The target is a lipocalin-like domain-containing protein from Flavobacterium. Its binding site combines loops with portions of helix and strand, and is rich in aromatic side chains, with a few charged ones among them.

Target sequence: MVLSLFTFANCKNNQDKILGGTWSIKEIRVNQKNFLPFLYVNTFGFHCEDKSAWFHASYFFESDKLANWEVVENNGIFDSIKIKSKIKIYNDSFKIKITKSTESEQLHLIMESKNVYISAYKIVDDY

The starting design is a 63-residue helical minibinder: GPTIAEHIDALNLLVDDDEDKEFIKKLKEYYEEVKGIDKNEEALVNKLRNMVKDYQKKKKEEQ

Backbone model:
Amino acid sequence: MVLSLFTFANCKNNQDKILGGTWSIKEIRVNQKNFLPFLYVNTFGFHCEDKSAWFHASYFFESDKLANWEVVENNGIFDSIKIKSKIKIYNDSFKIKITKSTESEQLHLIMESKNVYISAYKIVDDY
Amino acid sequence: GPTIAEHIDALNLLVDDDEDKEFIKKLKEYYEEVKGIDKNEEALVNKLRNMVKDYQKKKKEEQ
């Protein structure tokens, strides 16, 4: 059971709905170095309903299927996301930018912290 | 793609505490010591994965 002030809450805002789903990593840099070759699987996901998230790690490191995320909104502008994860590179606050390709309709997500840059596009929508 | 040694070094980017970093250091030392002796690289990689898995399980249980 998810214990919260909103036990029956679902995706209530458009920003959470946009982030929900599965994202395919196009580029990831950690401390300015290309980290993509070290990832075990090049995807991650957000679940909108319960604000859980899942991340894969490197070849030897166990995935985190119990991460959490929260969007920080400033005056209706989608500004940043806080991620809590056992995997250090994701356990941070990220400035985010989401754009939509006019040609392909694909959603692109840029996530950037002090040490990490991620470029990804959505491959599976959330429910 | 990255070498096995590079994959081991990259683990340091995924952890914060000194105990984890010390484990990773010892894991790399073990690999470097045995890689020239054990010619079955696939078996060695599987052993390294199991060592990390066992460490993570033990660490989790100690909390």
């Amino acid at each position: 059971m998810v214990l919260s002030l909103f036990t029956f809450a679902n995706c209530k805002n458009n920003q959470d709905k946009i982030l929900g789903g599965t994202w395919s990593i196009k580029e990831i840099r950690v401390n300015q170095k290309n980290f993509l070759p070290f990832l075990y699987v090049n995807t991650f996901g957000f679940h909108c309903e319960d604000k859980s998230a899942w991340f894969h790690a490197s070849y030897f490191f166990e995935s985190d299927k119990l991460a959490n995320w929260e969007v920080v909104e400033n005056n209706g502008i989608f500004d940043s996301i806080k991620i809590k994860s056992k995997i250090k590179i994701y356990n941070d606050s990220f400035k985010i930018k989401i754009t939509k390709s006019t040609e392909s309709e694909q959603l692109h997500l840029i996530m950037e912290s002090k040490n990490v840059y991620i470029s990804a596009y959505k491959i599976v929508d959330d429910y | 793609g990255p070498t096995i040694a590079e994959h081991i070094d990259a683990l340091n980017l995924l952890v914060d505490d000194d105990e984890d970093k010390e484990f990773i250091k010892k894991l790399k030392e073990y690999y470097e010591e045995v890689k020239g002796i054990d010619k079955n690289e696939e078996a060695l990689v599987n052993k390294l994965r199991n060592m990390v898995k066992d460490y993570q399980k033990k660490k989790k249980e100690e909390q």

The binder's first helix lies against the target's Phe35, Phe38, Phe60 and Phe61, while its third helix meets the target's Tyr59 and Phe60. Each trial makes one or two swaps in the running best, initially the starting design, and is compared with it. All structures and changes in binding come from a computer model's assessment of each interface, and none has been measured.

## Trial 1: Leu11Asp/Leu13Ile

Given Leu11Asp/Leu13Ile, the model expects greatly diminished binding. In the first helix, Leu11 rests on the target's Phe60 and Phe61, and Leu13 on its Val30 and Phe35. The variant cannot be placed reliably on the target. Burying a charged aspartate against aromatic rings is a likely cause, although isoleucine may contribute.

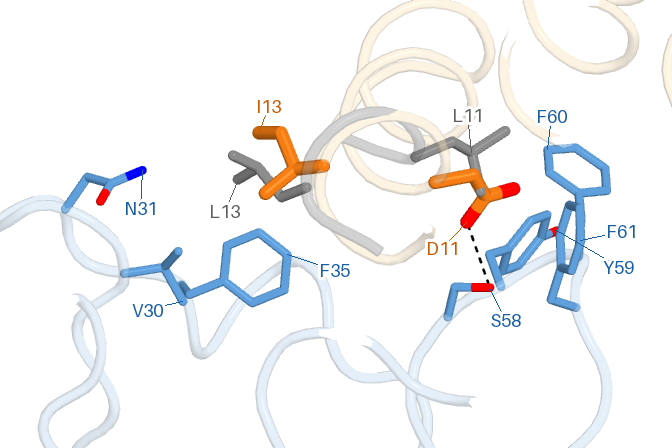
Leu11Asp/Leu13Ile, with old side chains in gray, new ones in orange and target residues, including Phe35, Phe60 and Phe61, in blue. Each close-up shows one of several predicted models, with close polar atoms joined by dashes; the text follows the consensus of the predictions, so the two can differ.

## Trial 2: Glu6Tyr/His7Val

The Glu6Tyr/His7Val form is predicted to grip the target far less tightly. Glu6 only grazes the target's Phe38, whereas His7 lies against its Phe38, Tyr59 and Phe60. No dependable complex emerges after the swaps. Valine may be too short or too unfavorable in a helix, but the added tyrosine could also be responsible.

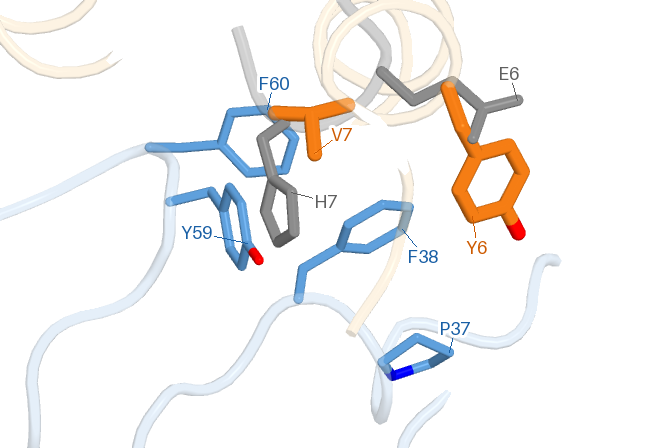
Glu6Tyr/His7Val near target Phe38, Tyr59 and Phe60.

## Trial 3: Ala10Gln

As a result of Ala10Gln, predicted affinity decreases. Alanine at this first-helix position touches the target's Phe38, and glutamine reaches its Phe35 as well. The extra contact brings no net benefit, perhaps because a polar amide gives up water to sit between nonpolar rings.

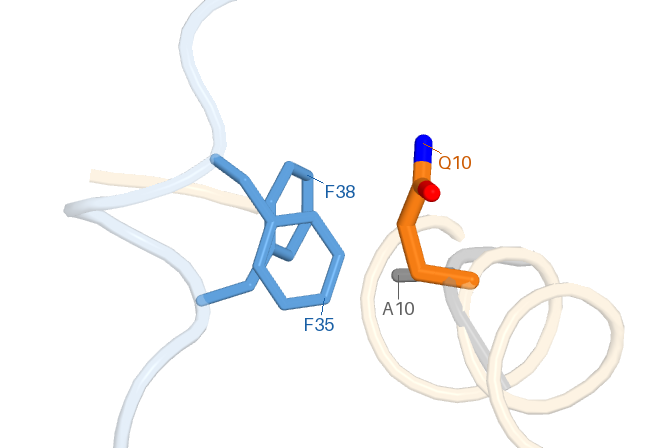
Ala10Gln beside target Phe35 and Phe38.

## Trial 4: Glu6Asp/Val52Gly

For Glu6Asp/Val52Gly, the prediction in a word is worse. Either acid at position 6 merely brushes the target's Phe38. In the third helix, glycine gives up most of valine's contact with target Phe60, and other contacts shift. Lost packing and a more flexible helix are plausible costs, though the swaps are not separated.

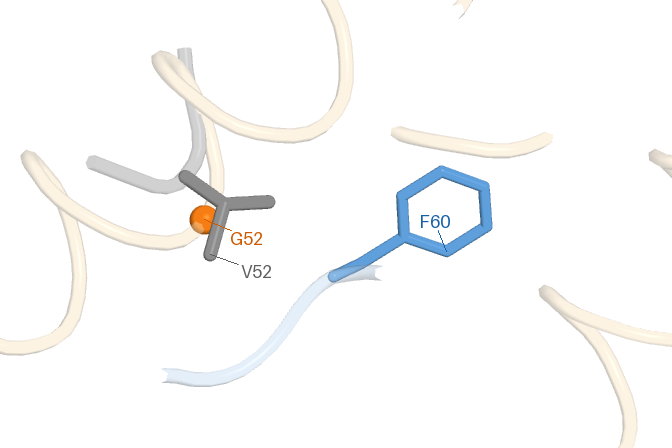
Val52Gly beside target Phe60.

## Trial 5: Leu13Phe/Leu14Ser

When Leu13Phe/Leu14Ser enters the binder, computed affinity falls sharply. Phe13 keeps leucine's partners and adds the target's Lys33. Ser14 retains target Phe61 but loses Phe35, Ile89 and a backbone hydrogen bond to Lys88. A small polar residue probably leaves this end of the first helix poorly anchored, although Phe13 may share the blame.

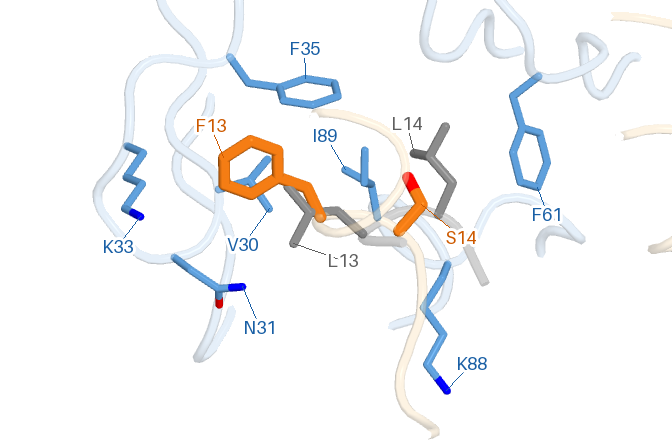
Leu13Phe/Leu14Ser among target Lys33, Phe35, Phe61, Lys88 and Ile89.

## Trial 6: Ala10Val

The Ala10Val variant is predicted to bind more strongly, and it becomes the running best. Valine extends alanine's contact with target Phe38 to Phe35, and the binder's Ile4 now meets target Phe60. Glutamine reaches the same two rings with the opposite outcome, which suggests that a compact, nonpolar side chain is what suits them.

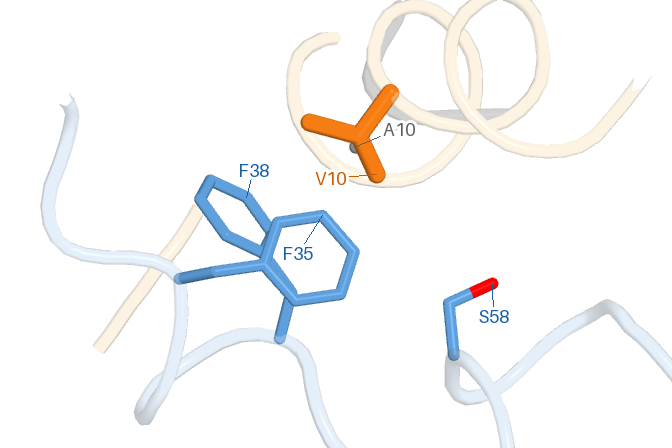
Ala10Val with target Phe35, Phe38 and Ser58.

## Trial 7: Pro2Ala/Val45Ile

With Pro2Ala/Val45Ile, much weaker binding is expected. In the opening loop, alanine keeps the target's Phe38 but loses its Pro37. In the third helix, isoleucine keeps target Tyr59 but loses Phe60. Both changes look conservative, yet each removes a nonpolar contact, and either could explain the decline.

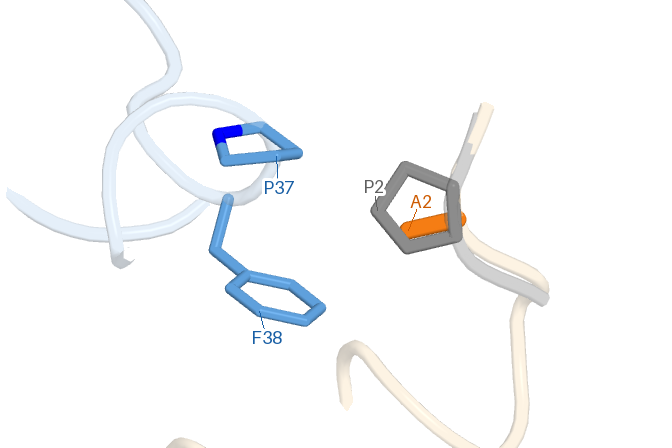
Pro2Ala beside target Pro37 and Phe38.

## Trial 8: His7Gln/Lys60Arg

The His7Gln/Lys60Arg form grips more tightly in the model, and both swaps are carried forward. Of histidine's three aromatic partners, Gln7 retains only target Phe60. In the third helix, where Lys60 has no steady partner, arginine forms a salt bridge with target Glu62, and the binder's Gln56 gains a hydrogen bond to that glutamate's backbone. These gains may outweigh the lost packing and arginine's closeness to the target's positive Lys86, but neither swap is tested alone.

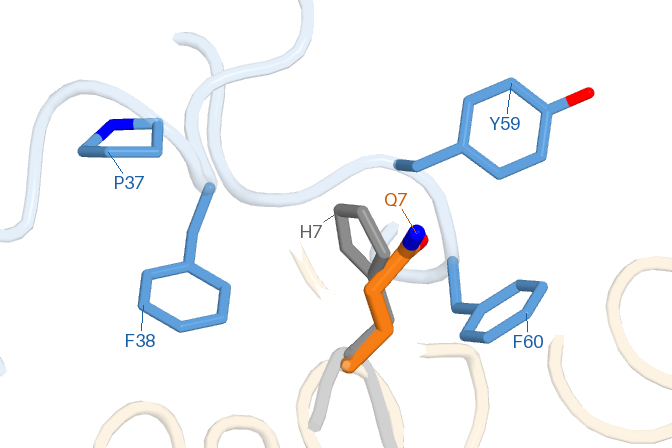
His7Gln near target Phe38, Tyr59 and Phe60.

## Trial 9: Leu13Lys

Following Leu13Lys, modelled affinity drops steeply. Leucine sits against the target's Phe35, whereas lysine only skims its Val30, Asn31, Lys88 and Ile89. This single swap suggests that position 13 needs to cover a hydrophobic patch, a task poorly suited to a flexible, charged side chain.

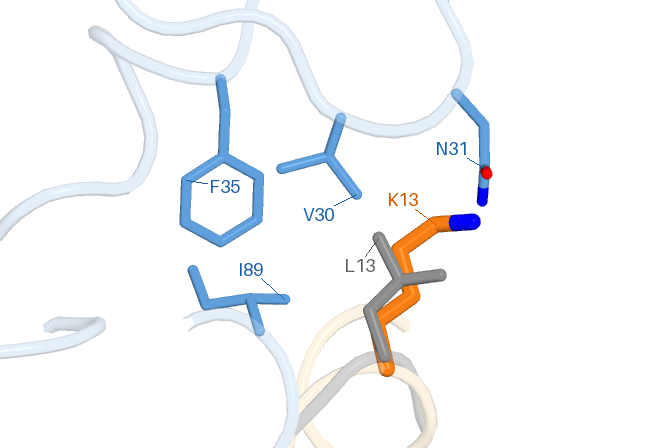
Leu13Lys among target Val30, Asn31, Phe35 and Ile89.

## Trial 10: Pro2Tyr/Arg49Phe

Summed up briefly, Pro2Tyr/Arg49Phe is predicted to be far worse. Tyr2 preserves proline's contacts with target Pro37 and Phe38. In the third helix, Phe49 still lies against target Tyr59 and Phe60, but cannot make arginine's hydrogen bonds to the tyrosine and its backbone. Those bonds may matter, as may proline's rigidity.

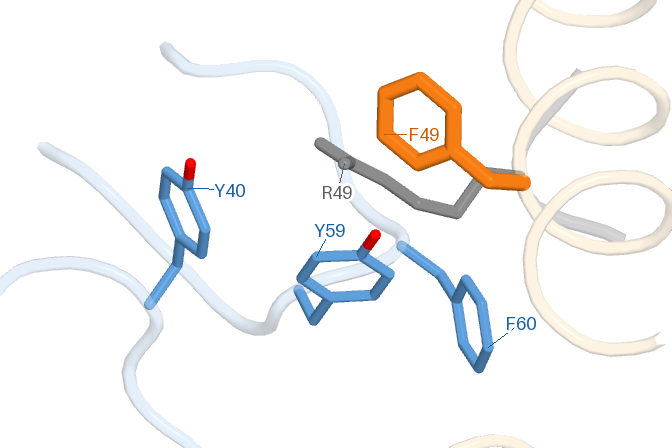
Arg49Phe with target Tyr40, Tyr59 and Phe60.

## Trial 11: Leu13Phe/Gln56Arg

Putting Leu13Phe/Gln56Arg into the binder lowers its predicted affinity. The ring at position 13 adds the target's Val30 and Lys33 to the existing Phe35 contact. Arg56 meets target Phe61, giving up glutamine's packing and hydrogen bond with Glu62. Broader contact in one place apparently fails to offset the loss, or is itself a poor fit.

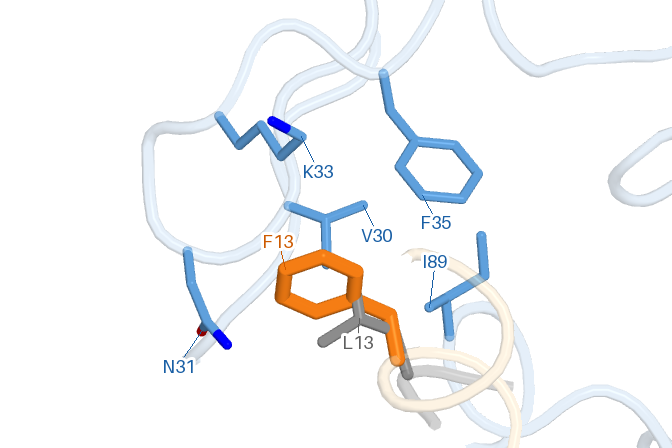
Leu13Phe near target Val30, Lys33 and Phe35.

## Trial 12: Pro2Gln/Ile4Lys

The Pro2Gln/Ile4Lys variant is expected to bind much less strongly. Gln2 still touches target Pro37 and Phe38, and Lys4 settles against target Phe60, which isoleucine hardly reaches. The contacts do not explain this result. Losing proline's stiffness or placing a charge beside a nonpolar patch might.

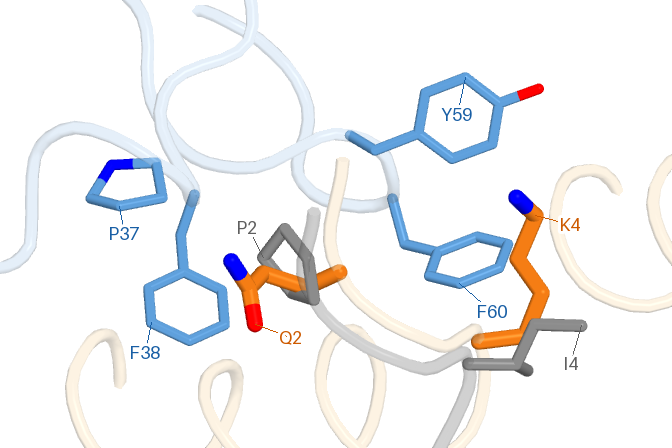
Pro2Gln/Ile4Lys with target Pro37, Phe38, Tyr59 and Phe60.

## Trial 13: Leu14Ile

Given Leu14Ile, the model anticipates a large loss of binding. Isoleucine keeps leucine's contacts with target Phe61, Ile89 and the Lys88 backbone, and adds Phe35 and Ser58. However, the binder's Asp16 loses its salt bridge to target Lys88. Branching closer to the backbone may disturb the end of the helix and the loop that follows.

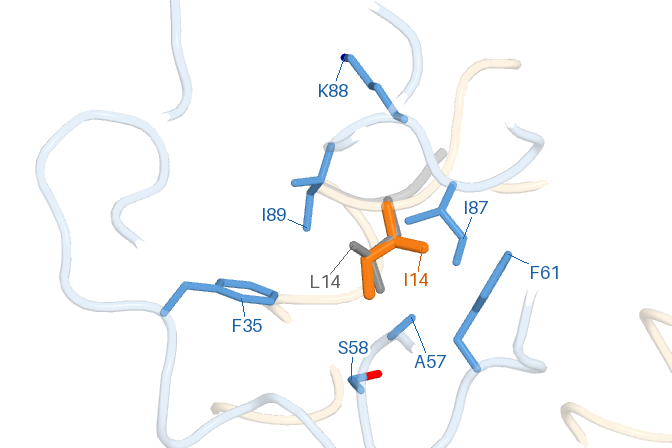
Leu14Ile among target Phe35, Ser58, Phe61, Lys88 and Ile89.

## Trial 14: Leu13Met/Arg49Lys

The Leu13Met/Arg49Lys form has a looser predicted grip. Methionine keeps target Phe35 and adds Val30. Lys49 preserves the charge, the packing and a hydrogen bond to target Tyr59, but loses the bond to its backbone. Arginine's broader array of hydrogen-bond donors may fit better, although a cost from methionine cannot be excluded.

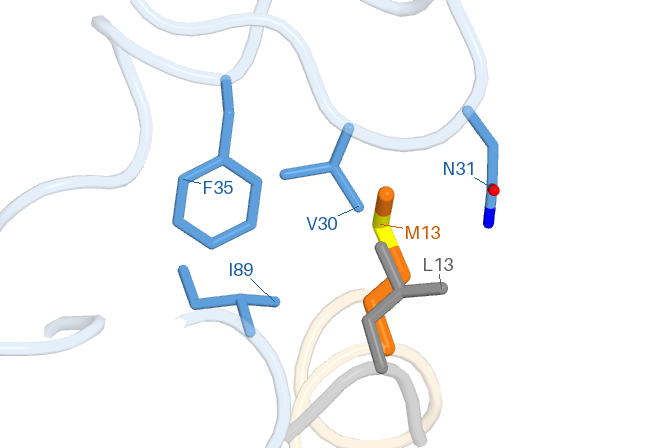
Leu13Met near target Val30, Asn31, Phe35 and Ile89.

## Trial 15: Leu48Phe/Lys53Arg

As a result of Leu48Phe/Lys53Arg, computed affinity increases, and this third-helix pair joins the running best. Phe48 takes over leucine's contact with target Phe60, setting ring against ring. Lys53 has no lasting contact, but arginine donates hydrogen bonds to the backbone of target Tyr59 and Phe60 and leans on Glu62. The gain could come from either swap or both.

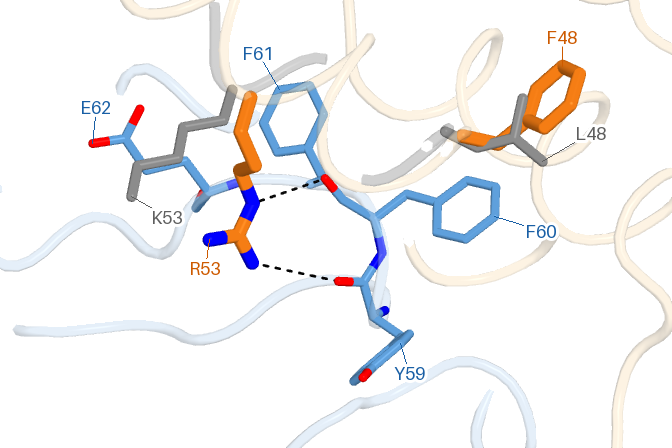
Leu48Phe/Lys53Arg with target Tyr59, Phe60, Phe61 and Glu62.

## Trial 16: Ile8Phe/Arg49Lys

The computed verdict on Ile8Phe/Arg49Lys is, in short, much worse. In the first helix, Phe8 makes fuller contact with target Phe60 than isoleucine does. Lys49 again lacks the bond to the target's Tyr59 backbone, and the binder's Arg53 loses its backbone bonds and its contact with target Glu62. The arginines may support each other, or the new ring may displace them.

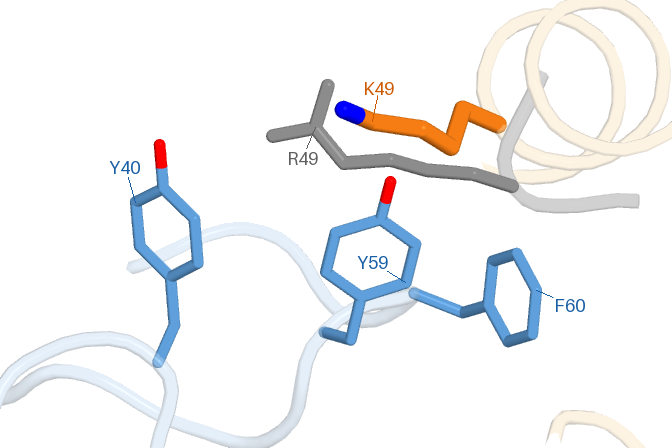
Arg49Lys beside target Tyr40, Tyr59 and Phe60.

## Trial 17: Val15Leu

When Val15Leu is introduced, modelled affinity falls. Both side chains touch target Phe61 from the loop after the first helix. Despite some gains elsewhere, the binder's Leu11 loses target Phe60 and Phe61, and its Asp16 loses the salt bridge to target Lys88. The longer side chain seems to push its neighbors out of place.

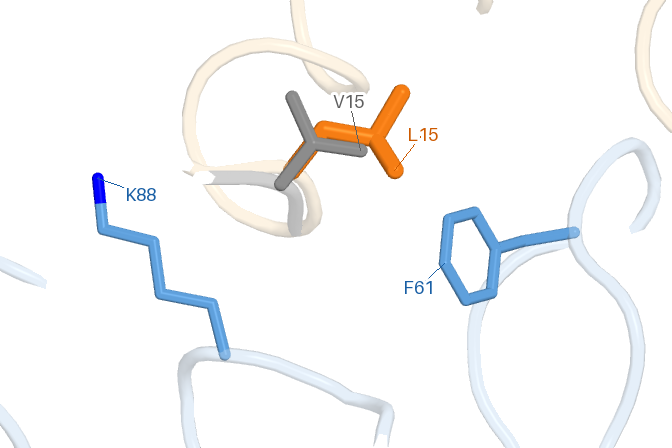
Val15Leu with target Phe61 and Lys88.

## Trial 18: Gln56Tyr

The Gln56Tyr variant probably binds less strongly, according to the model. Tyrosine keeps target Phe61 but loses glutamine's packing and backbone hydrogen bond with Glu62. One helical turn away, the binder's Arg53 also loses its hydrogen bonds. A slender amide appears to suit this polar network better than a bulky ring.

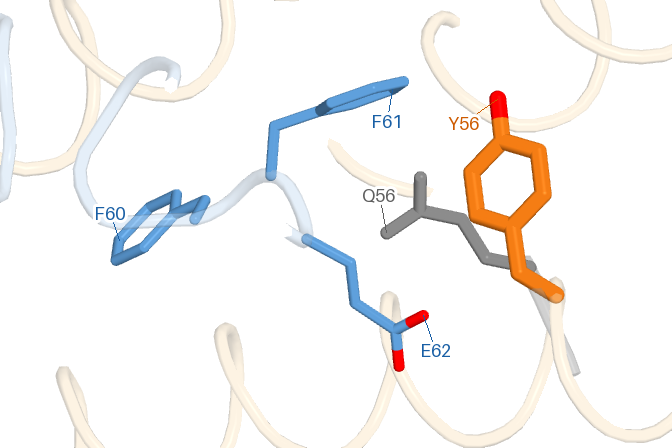
Gln56Tyr near target Phe60, Phe61 and Glu62.

## Trial 19: Ile4Val/Gln7Pro

With Ile4Val/Gln7Pro, the expected binding is severely diminished. Beforehand, Ile4 just reaches target Phe60 and Gln7 rests against it. Afterward, the model finds no trustworthy arrangement of the two proteins. Proline lacks the backbone hydrogen that helical bonding requires and may distort the first helix, though valine's share is unknown.

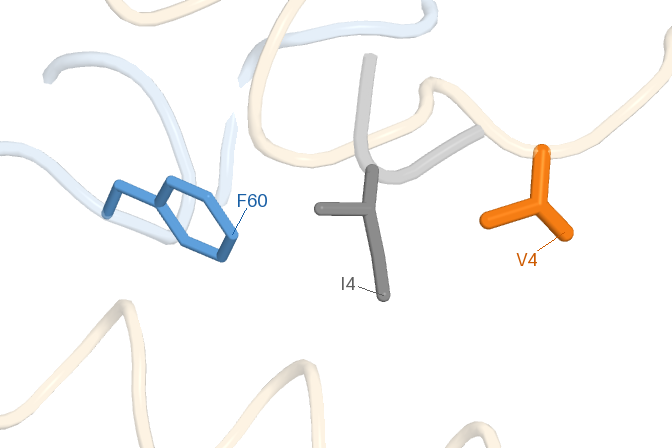
Ile4Val beside target Phe60, with the variant laid onto the earlier design's pose.

## What the predictions favor

The best design overall comes from trial 15 and carries His7Gln/Ala10Val/Leu48Phe/Lys53Arg/Lys60Arg. Its interface is modelled with confidence, and its predicted binding is far better than that of the starting design.

Final sequence: GPTIAEQIDVLNLLVDDDEDKEFIKKLKEYYEEVKGIDKNEEALVNKFRNMVRDYQKKKREEQ

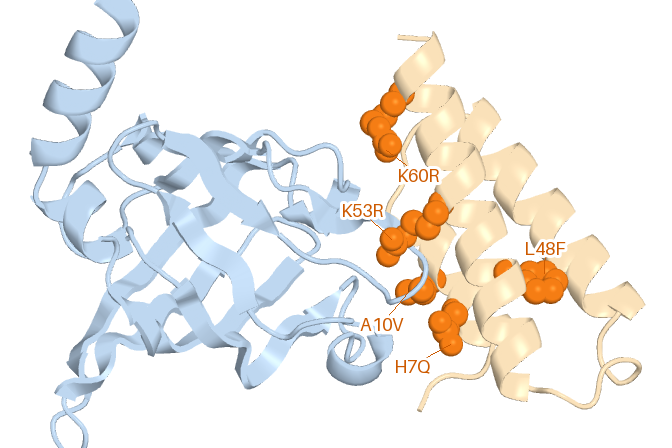
The whole final complex, with the target pale blue, the binder pale orange and side chains that differ from the start as orange spheres.

The predictions favor a closely fitted hydrophobic face along the binder's first helix and the following loop. Val10 and Leu13 cover the target's Val30, Phe35 and Phe38, while Leu11, Leu14 and Val15 gather around its Phe61. Single swaps give the clearest evidence: valine is preferred to alanine or glutamine at 10, leucine to lysine at 13, leucine to isoleucine at 14, and valine to leucine at 15. On either side of this face, the binder's Pro2 and its Asp16 salt bridge appear worth keeping, though that evidence is indirect.

On the third helix, the favored design surrounds target Phe60 with nonpolar Phe48 and Val52, then adds long polar side chains. The binder's Arg49, Arg53 and Gln56 hydrogen-bond to the target backbone at Tyr59, Phe60 and Glu62, and its Arg60 pairs with the charge of Glu62. Most of these preferences, like that for Gln7, rest on paired swaps.

The predictions argue against charges on the hydrophobic face, proline or glycine within the contacting helices, and extra bulk that disturbs hydrogen bonds. Several variants touch more of the target and still fare worse, so a new contact is best judged by its chemistry and by what it displaces.